Engineer: How does a binder grip a surface where arginines and lysines sit among hydrophobic patches? The target is the SH2 domain of PLC-3, a phospholipase C gamma from Caenorhabditis elegans.

Its sequence is: WFHGRCERDEAKKRILEHKEKGNGLFMIRDSNLFIGDFSLSILHDGKVHHVRIRSKIIDKEKKYYFMDNKVCDTLYELVSYYTRHYLTTAHFKMVLTIPC

The starting nanobody is: QVQLQESGGGLVQPGSSLRLSCAASGFTFSDYDMHWVRQAPGKGPEWVSIIKYDDGEKNYATSVKGRFSISRDNPSKTLYLQMNSLRPEDSAVYYCAREKPNVPFIEGEDFDVMYRGQGTQVTVSS

Predicted structure:
């Protein structure tokens, strides 16, 4: 699911090419807006949404979160958590279903 | 209650510099990432810059990179934007913004999920 230095427009293209896989099709990529951070690109109802993966340093180690009520030690842990728990935004309420 | 007050805007010629300030109150300023966002007449909001609270890392929109510099002074609870080599396309109302870390940050819609002040007008015109 990690696509690295994939541009936002390319991420949208890759996800839409597989839109038959349904809602929750996703990837993680480097953020084009927030260098040093990551972005989630996710399919919901024919639209691709891009959500910032925030980071902060706790005890000299970088941690990751979408919201500050669930801070994870790694991107892998963050992705694993949200495959089982809803990510709720103003536009969708989804789990991460299928890696792209 | 979060309060942000921008200042330092004005009417300037192309190639000029301006320094914007944002006075913050009602929250622990040093605990939050801070942003600059701008909005030109008849256009949607455009993200300009971020400075992270924890490590001080900075980033900029491609349109301003190399010309603008964000900084903060935590003791005075003040955010700054140094704008150099101003162009007519930089004309906008500039807002400082604090994100809401308990709400997911959606790219392209971050303006609607941030606290912001009333803005300061920057007009670059010959």
């Amino acid at each position: 699911w990690f696509h690295g230095r994939c541009e936002r427009d390319e991420a949208k293209k890759r996800i839409l090419e597989h839109k038959e896989k349904g809602n929750g099709l996703f990837m993680i990529r480097d953020s084009n807006l927030f260098i040093g951070d990551f972005s989630l690109s996710i399919l919901h109802d024919g639209k691709v949404h891009h959500v910032r993966i925030r980071s902060k340093i706790i005890d000299k180690e970088k941690k990751y979160y979408f919201m500050d009520n669930k801070v994870c030690d790694t991107l892998y842990e963050l992705v694993s958590y949200y495959t089982r728990h809803y990510l709720t935004t103003a536009h969708f309420k989804m789990v991460l279903t299928i890696p792209c | 209650q979060v309060q942000l007050q921008e200042s330092g805007g004005g009417l300037v010629q192309p190639g000029s510099s301006l320094r914007l300030s944002c006075a913050a109150s009602g929250f622990t300023f040093s605990d939050y990432d801070m942003h600059w966002v701008r909005q030109a007449p008849g256009k949607g909001p455009e993200w300009v810059s971020i400075i992270k609270y924890d490590d001080g890392e900075k980033n900029y929109a491609t349109s301003v990179k190399g010309r603008f510099s964000i900084s903060r002074d935590n003791p005075s609870k003040t955010l700054y934007l140094q704008m150099n080599s101003l162009r007519p396309e930089d004309s906008a109302v500039y807002y400082c913004a604090r994100e809401k870390p308990n709400v997911p940050f959606i790219e392209g819609e971050d303006f609607d999920v941030m606290y912001r002040g009333q803005g300061t007008q920057v007009t670059v015109s010959s």

Analyst: It has to accommodate charge and shape together. All structures and outcomes here are computed, not measured. Numbering is sequential along each chain, without an antibody scheme.

Engineer: So if I introduce Val103Ile and Glu109Leu in CDR3, does binding go down?

Analyst: No, it's predicted to hold steady, so the start remains the running best. Position 103 keeps its backbone hydrogen bond to target Arg54. Leu109 gives up a hydrogen bond to target His91, apparently at little cost.

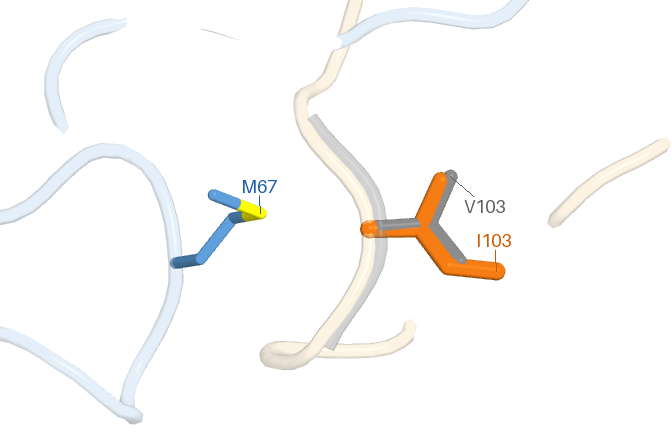
Val103Ile near target Met67, with the old side chain gray, the new one orange and target residues blue. Here and below, any dashes link polar atoms that lie close in one sampled model; only those that persist from model to model count as bonds in the text.

Engineer: Asp33Ser in CDR1 and Asp54Ile in CDR2: keep or toss, binding-wise?

Analyst: Toss; predicted binding worsens. Ile54 settles against target Ser55, Lys56 and Ile57, but Ser33 loses the salt bridge to target Arg52. The lost charge pair may outweigh the new packing.

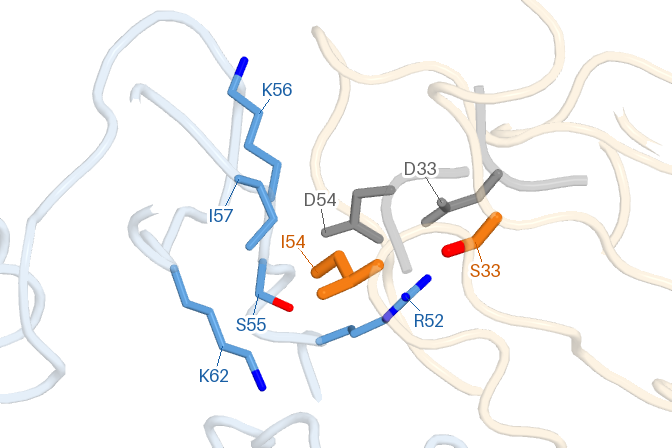
Asp33Ser and Asp54Ile with target Arg52, Ser55, Lys56 and Ile57.

Engineer: If Glu99Tyr and Asn102Val went into CDR3, would the complex be more or less stable?

Analyst: Far less stable in the prediction, with no reliable placement of the binder. Glu99 forms salt bridges with target Arg52 and Arg54, while Asn102 only grazes the target, so losing the acid is the likelier cause.

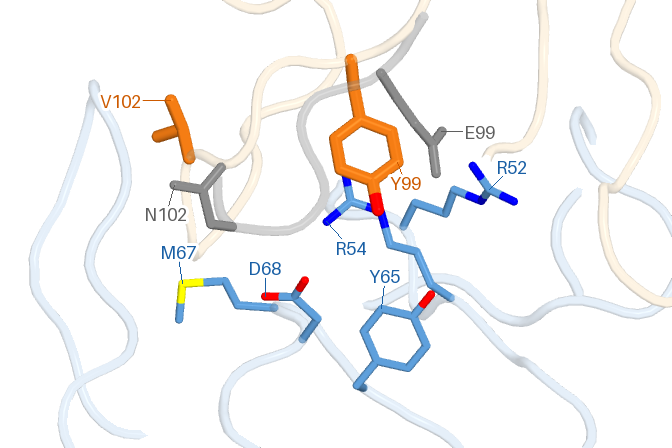
Glu99Tyr and Asn102Val laid onto the earlier pose, near target Arg52, Arg54, Met67 and Asp68.

Engineer: Assume Lys52Ser in CDR2 and Phe105Val in CDR3 were introduced. Is binding predicted to drop?

Analyst: Yes, predicted to drop sharply, leaving the pose uncertain. In the running best, binder Lys52 pairs with target Asp37, and Phe105 rests against target Phe34 and Arg52. Either loss could be responsible.

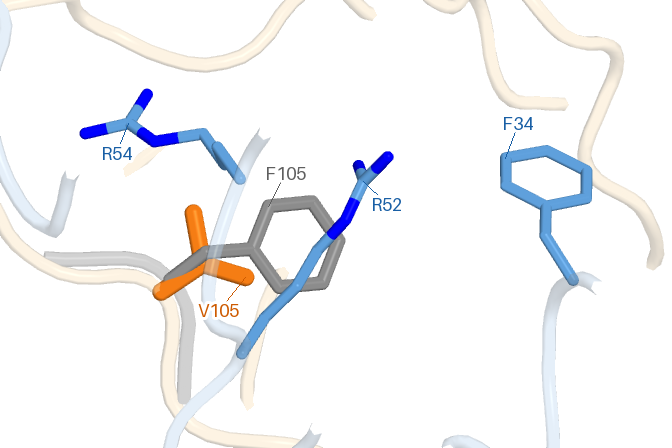
Phe105Val with target Phe34, Arg52 and Arg54.

Engineer: Would Asp33Glu, with Glu107Arg in CDR3, likely compromise the binder's hold?

Analyst: Yes, the modelled hold weakens. Glu33 preserves the salt bridge to target Arg52. Arg107, however, loses the bridges to target Arg8 and Arg29 and puts a positive charge beside Arg8, which probably explains the decline.

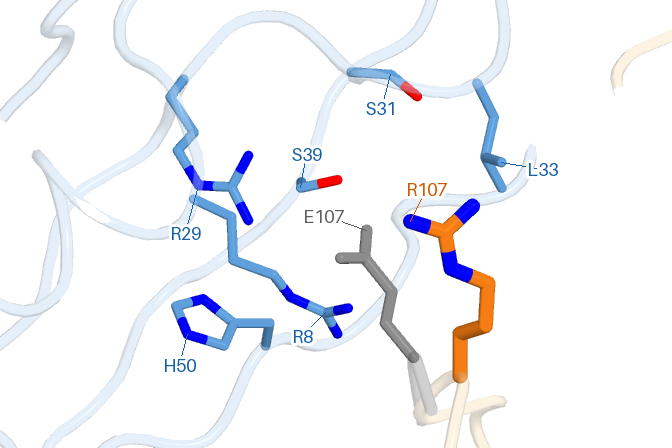
Glu107Arg with target Arg8, Arg29, Ser39 and His50.

Engineer: So if I introduce Ile50Thr in CDR2, does binding go down?

Analyst: Yes, predicted binding drops. Ile50 lies against target Phe34, which the smaller, more polar threonine scarcely reaches. As a lone substitution, it suggests that this hydrophobic contact matters.

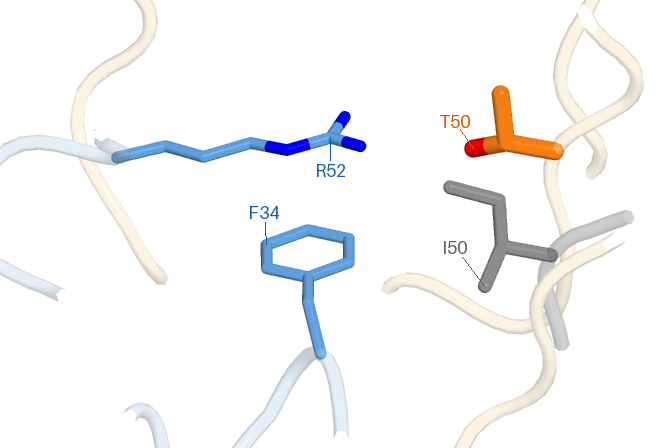
Ile50Thr with target Phe34 and Arg52.

Engineer: Gly56Ser in CDR2: keep or toss?

Analyst: Keep; predicted binding improves, making this the running best. Neither residue has a steady target contact, so the effect seems indirect, perhaps through a less flexible loop. Binder Asp31 gains a backbone hydrogen bond to target Lys56. Ile50 and Lys52 gain packing against target Leu33 and Phe34 respectively, while Glu107 and Phe105 lose it.

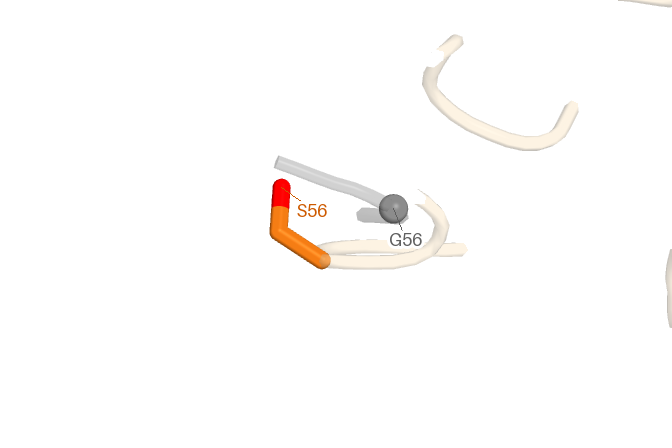
Gly56Ser, with no target residue close enough to draw.

Engineer: If Ile106Tyr and Glu107Leu went into CDR3, would the complex be more or less stable?

Analyst: Much less stable, as modelled. Tyr106 gains a hydrogen bond to target His49 but leaves target Val51 and Thr89. Leu107 keeps the backbone pairing with target His50, yet loses the Arg29 salt bridge and Ser39 hydrogen bond. That polar pocket probably suits a carboxylate better, though both substitutions may contribute.

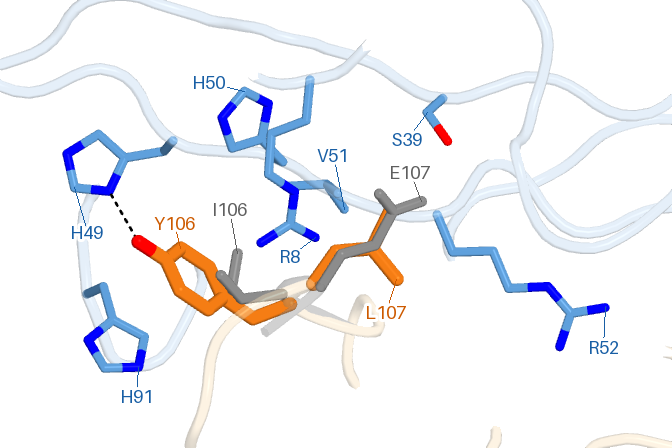
Ile106Tyr and Glu107Leu with target Arg8, Ser39, His49, His50 and His91.

Engineer: Assume Lys52Tyr and Lys58Thr were introduced in CDR2. Is binding predicted to drop?

Analyst: Yes, predicted to drop steeply, and no dependable pose emerges. Lys58 only brushes the target, whereas Lys52 pairs with target Asp37 and hydrogen-bonds to target Ser55. This trial again points toward Lys52 without isolating it.

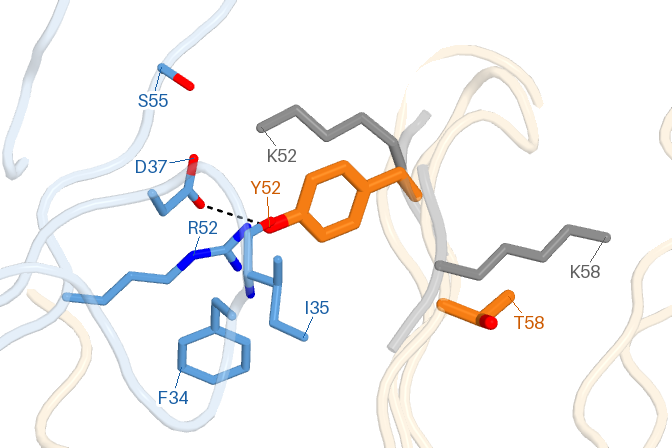
Lys52Tyr and Lys58Thr with target Phe34, Asp37, Arg52 and Ser55.

Engineer: Would Pro101Gln and Val103Ile in CDR3 likely compromise the hold?

Analyst: Unlikely; the hold is predicted to tighten, and both join the running best. Gln101 keeps the backbone pairing with target Asp68 and trades a backbone hydrogen bond to target Arg54 for packing against it. Ile103 bonds as valine did. The new packing may help, but glutamine isn't tested alone.

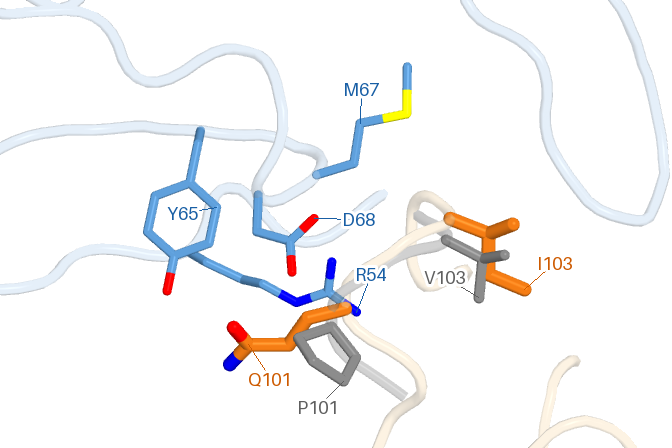
Pro101Gln and Val103Ile with target Arg54, Tyr65, Met67 and Asp68.

Engineer: So if I introduce Asn102Asp and Glu109Leu, does binding go down?

Analyst: No, computed binding holds steady, and neither is carried forward. Position 102 stays at the fringe of target Met67 and Asp68. Leu109 loses a salt bridge to target Lys47 and a hydrogen bond to target His49, suggesting that some charge pairs are dispensable.

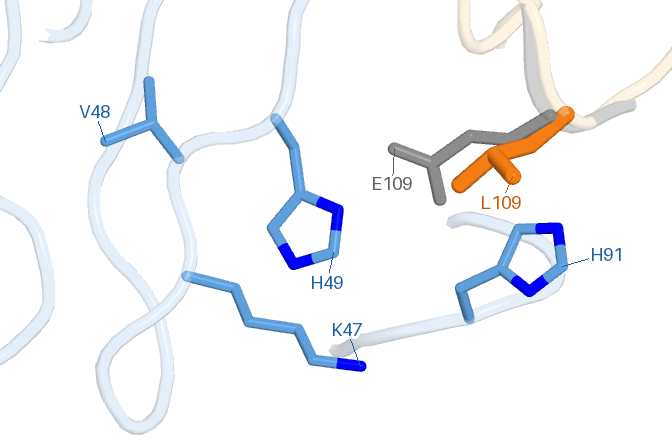
Glu109Leu with target Lys47, His49 and His91.

Engineer: Phe111Ile and Val113Ile in CDR3: keep or toss?

Analyst: Keep; predicted binding improves, so the running best takes both. Before and after, position 111 has no steady target contact and 113 just skims target Ala90. Binder Ile106 gains packing against target His49, but the contacts don't clearly explain the improvement.

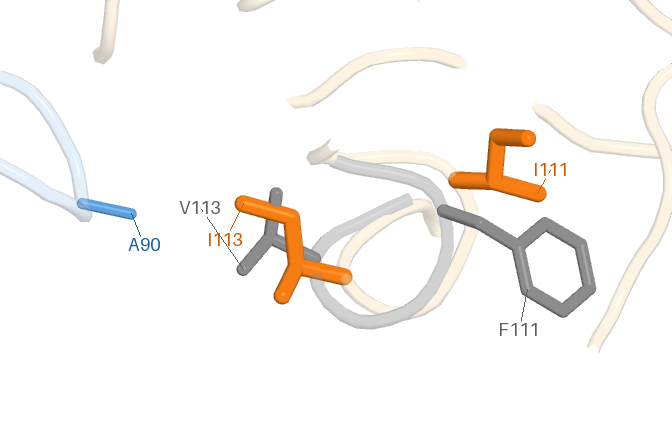
Phe111Ile and Val113Ile with target Ala90.

Engineer: If Tyr53Glu went into CDR2 and Lys100Tyr into CDR3, would the complex be more or less stable?

Analyst: Less stable, by prediction. Tyr53 leans on target Lys56 and hydrogen-bonds to the backbone of target Ile57. Glutamate makes no lasting contact, despite that nearby positive charge. Position 100 keeps its backbone bond to target Arg54, so losing Tyr53 is the likelier cause.

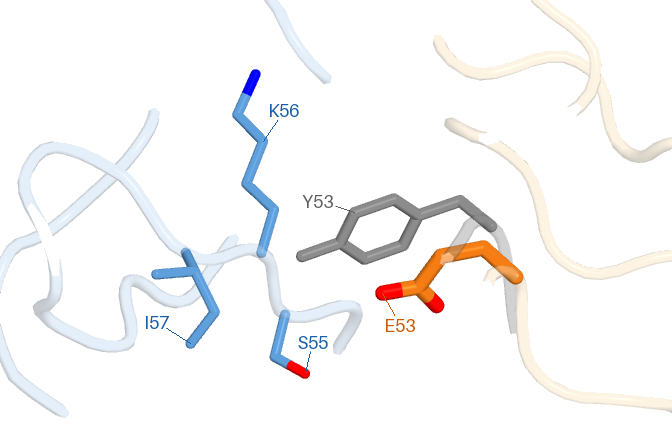
Tyr53Glu with target Ser55, Lys56 and Ile57.

Engineer: Assume Pro104Leu and Glu107Thr were introduced in CDR3. Is binding predicted to drop?

Analyst: Yes, the predicted drop is large. Pro104 nestles among target Phe66, Met67, Leu87, Thr88 and Thr89; leucine reaches Val51 but loses Met67 and Thr88. Thr107 hydrogen-bonds to target Arg8 but forfeits the salt bridges to Arg8 and Arg29. Binder Lys100 and Gln101 also lose backbone bonds, suggesting that the loop shifts.

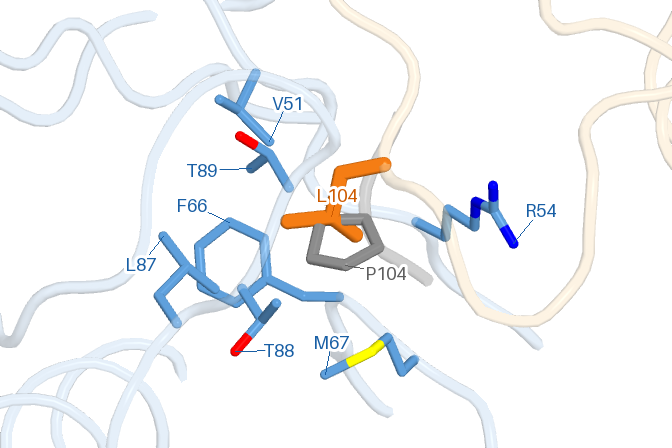
Pro104Leu with target Val51, Phe66, Met67, Leu87, Thr88 and Thr89.

Engineer: Would Glu99Ala and Ile103Leu likely compromise the hold?

Analyst: Yes, the expected hold is far weaker. Leu103 keeps its backbone bond and adds packing against target Thr89, but Ala99 cannot bridge to target Arg52 and Arg54. As with tyrosine there, the missing charge is the probable cause.

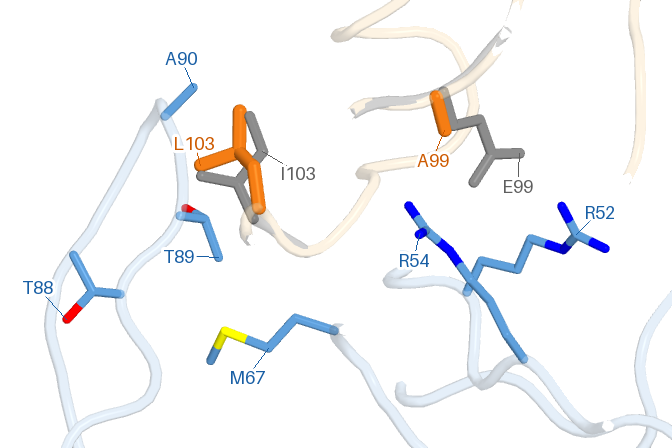
Glu99Ala and Ile103Leu with target Arg52, Arg54 and Thr89.

Engineer: So if I introduce Asp31Ser in CDR1 along with Asn102Tyr, does binding go down?

Analyst: No, it's predicted to stay level, leaving the running best unchanged. Ser31 retains the backbone bond to target Lys56, which needs no acidic side chain. Even tyrosine at 102 hardly meets target Met67 and Asp68.

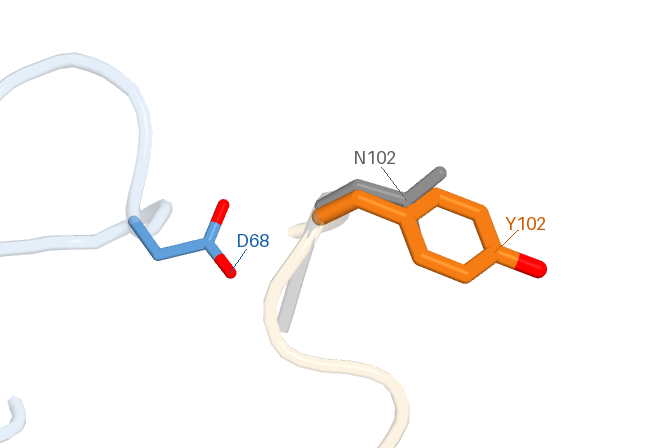
Asn102Tyr with target Asp68.

Engineer: Which design is best overall?

Analyst: The one carrying Gly56Ser, Pro101Gln, Val103Ile, Phe111Ile and Val113Ile, which is predicted to bind far better than the start, with a confidently modelled interface.

Its sequence is: QVQLQESGGGLVQPGSSLRLSCAASGFTFSDYDMHWVRQAPGKGPEWVSIIKYDDSEKNYATSVKGRFSISRDNPSKTLYLQMNSLRPEDSAVYYCAREKQNIPFIEGEDIDIMYRGQGTQVTVSS

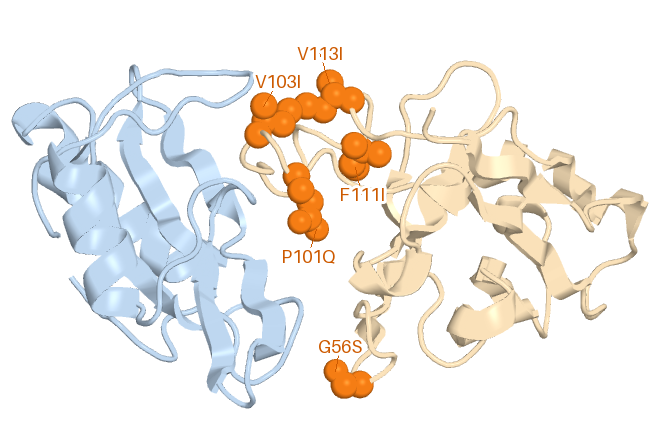
The final complex, target pale blue and binder pale orange, with side chains that differ from the start as orange spheres.

Engineer: What does this target want from a binder?

Analyst: The predictions favor acids facing its arginines: binder Asp33 at Arg52, Glu99 at Arg52 and Arg54, and Glu107 at Arg8 and Arg29. In CDR2, they favor hydrophobic Ile50 against target Phe34, positive Lys52 opposite target Asp37, and aromatic Tyr53 along target Lys56. CDR3 adds backbone hydrogen bonds and nonpolar packing through Pro104, Phe105 and Ile106. Most of this evidence comes from paired substitutions, so individual roles are inferred.

Binder positions 31, 102 and 109 look tolerant, and the predicted gains come with Ser56, Gln101 plus Ile103, and Ile111 plus Ile113, all of which leave the central charge pairs intact. The predictions argue against removing or reversing those charges, or making the packing residues smaller or more polar.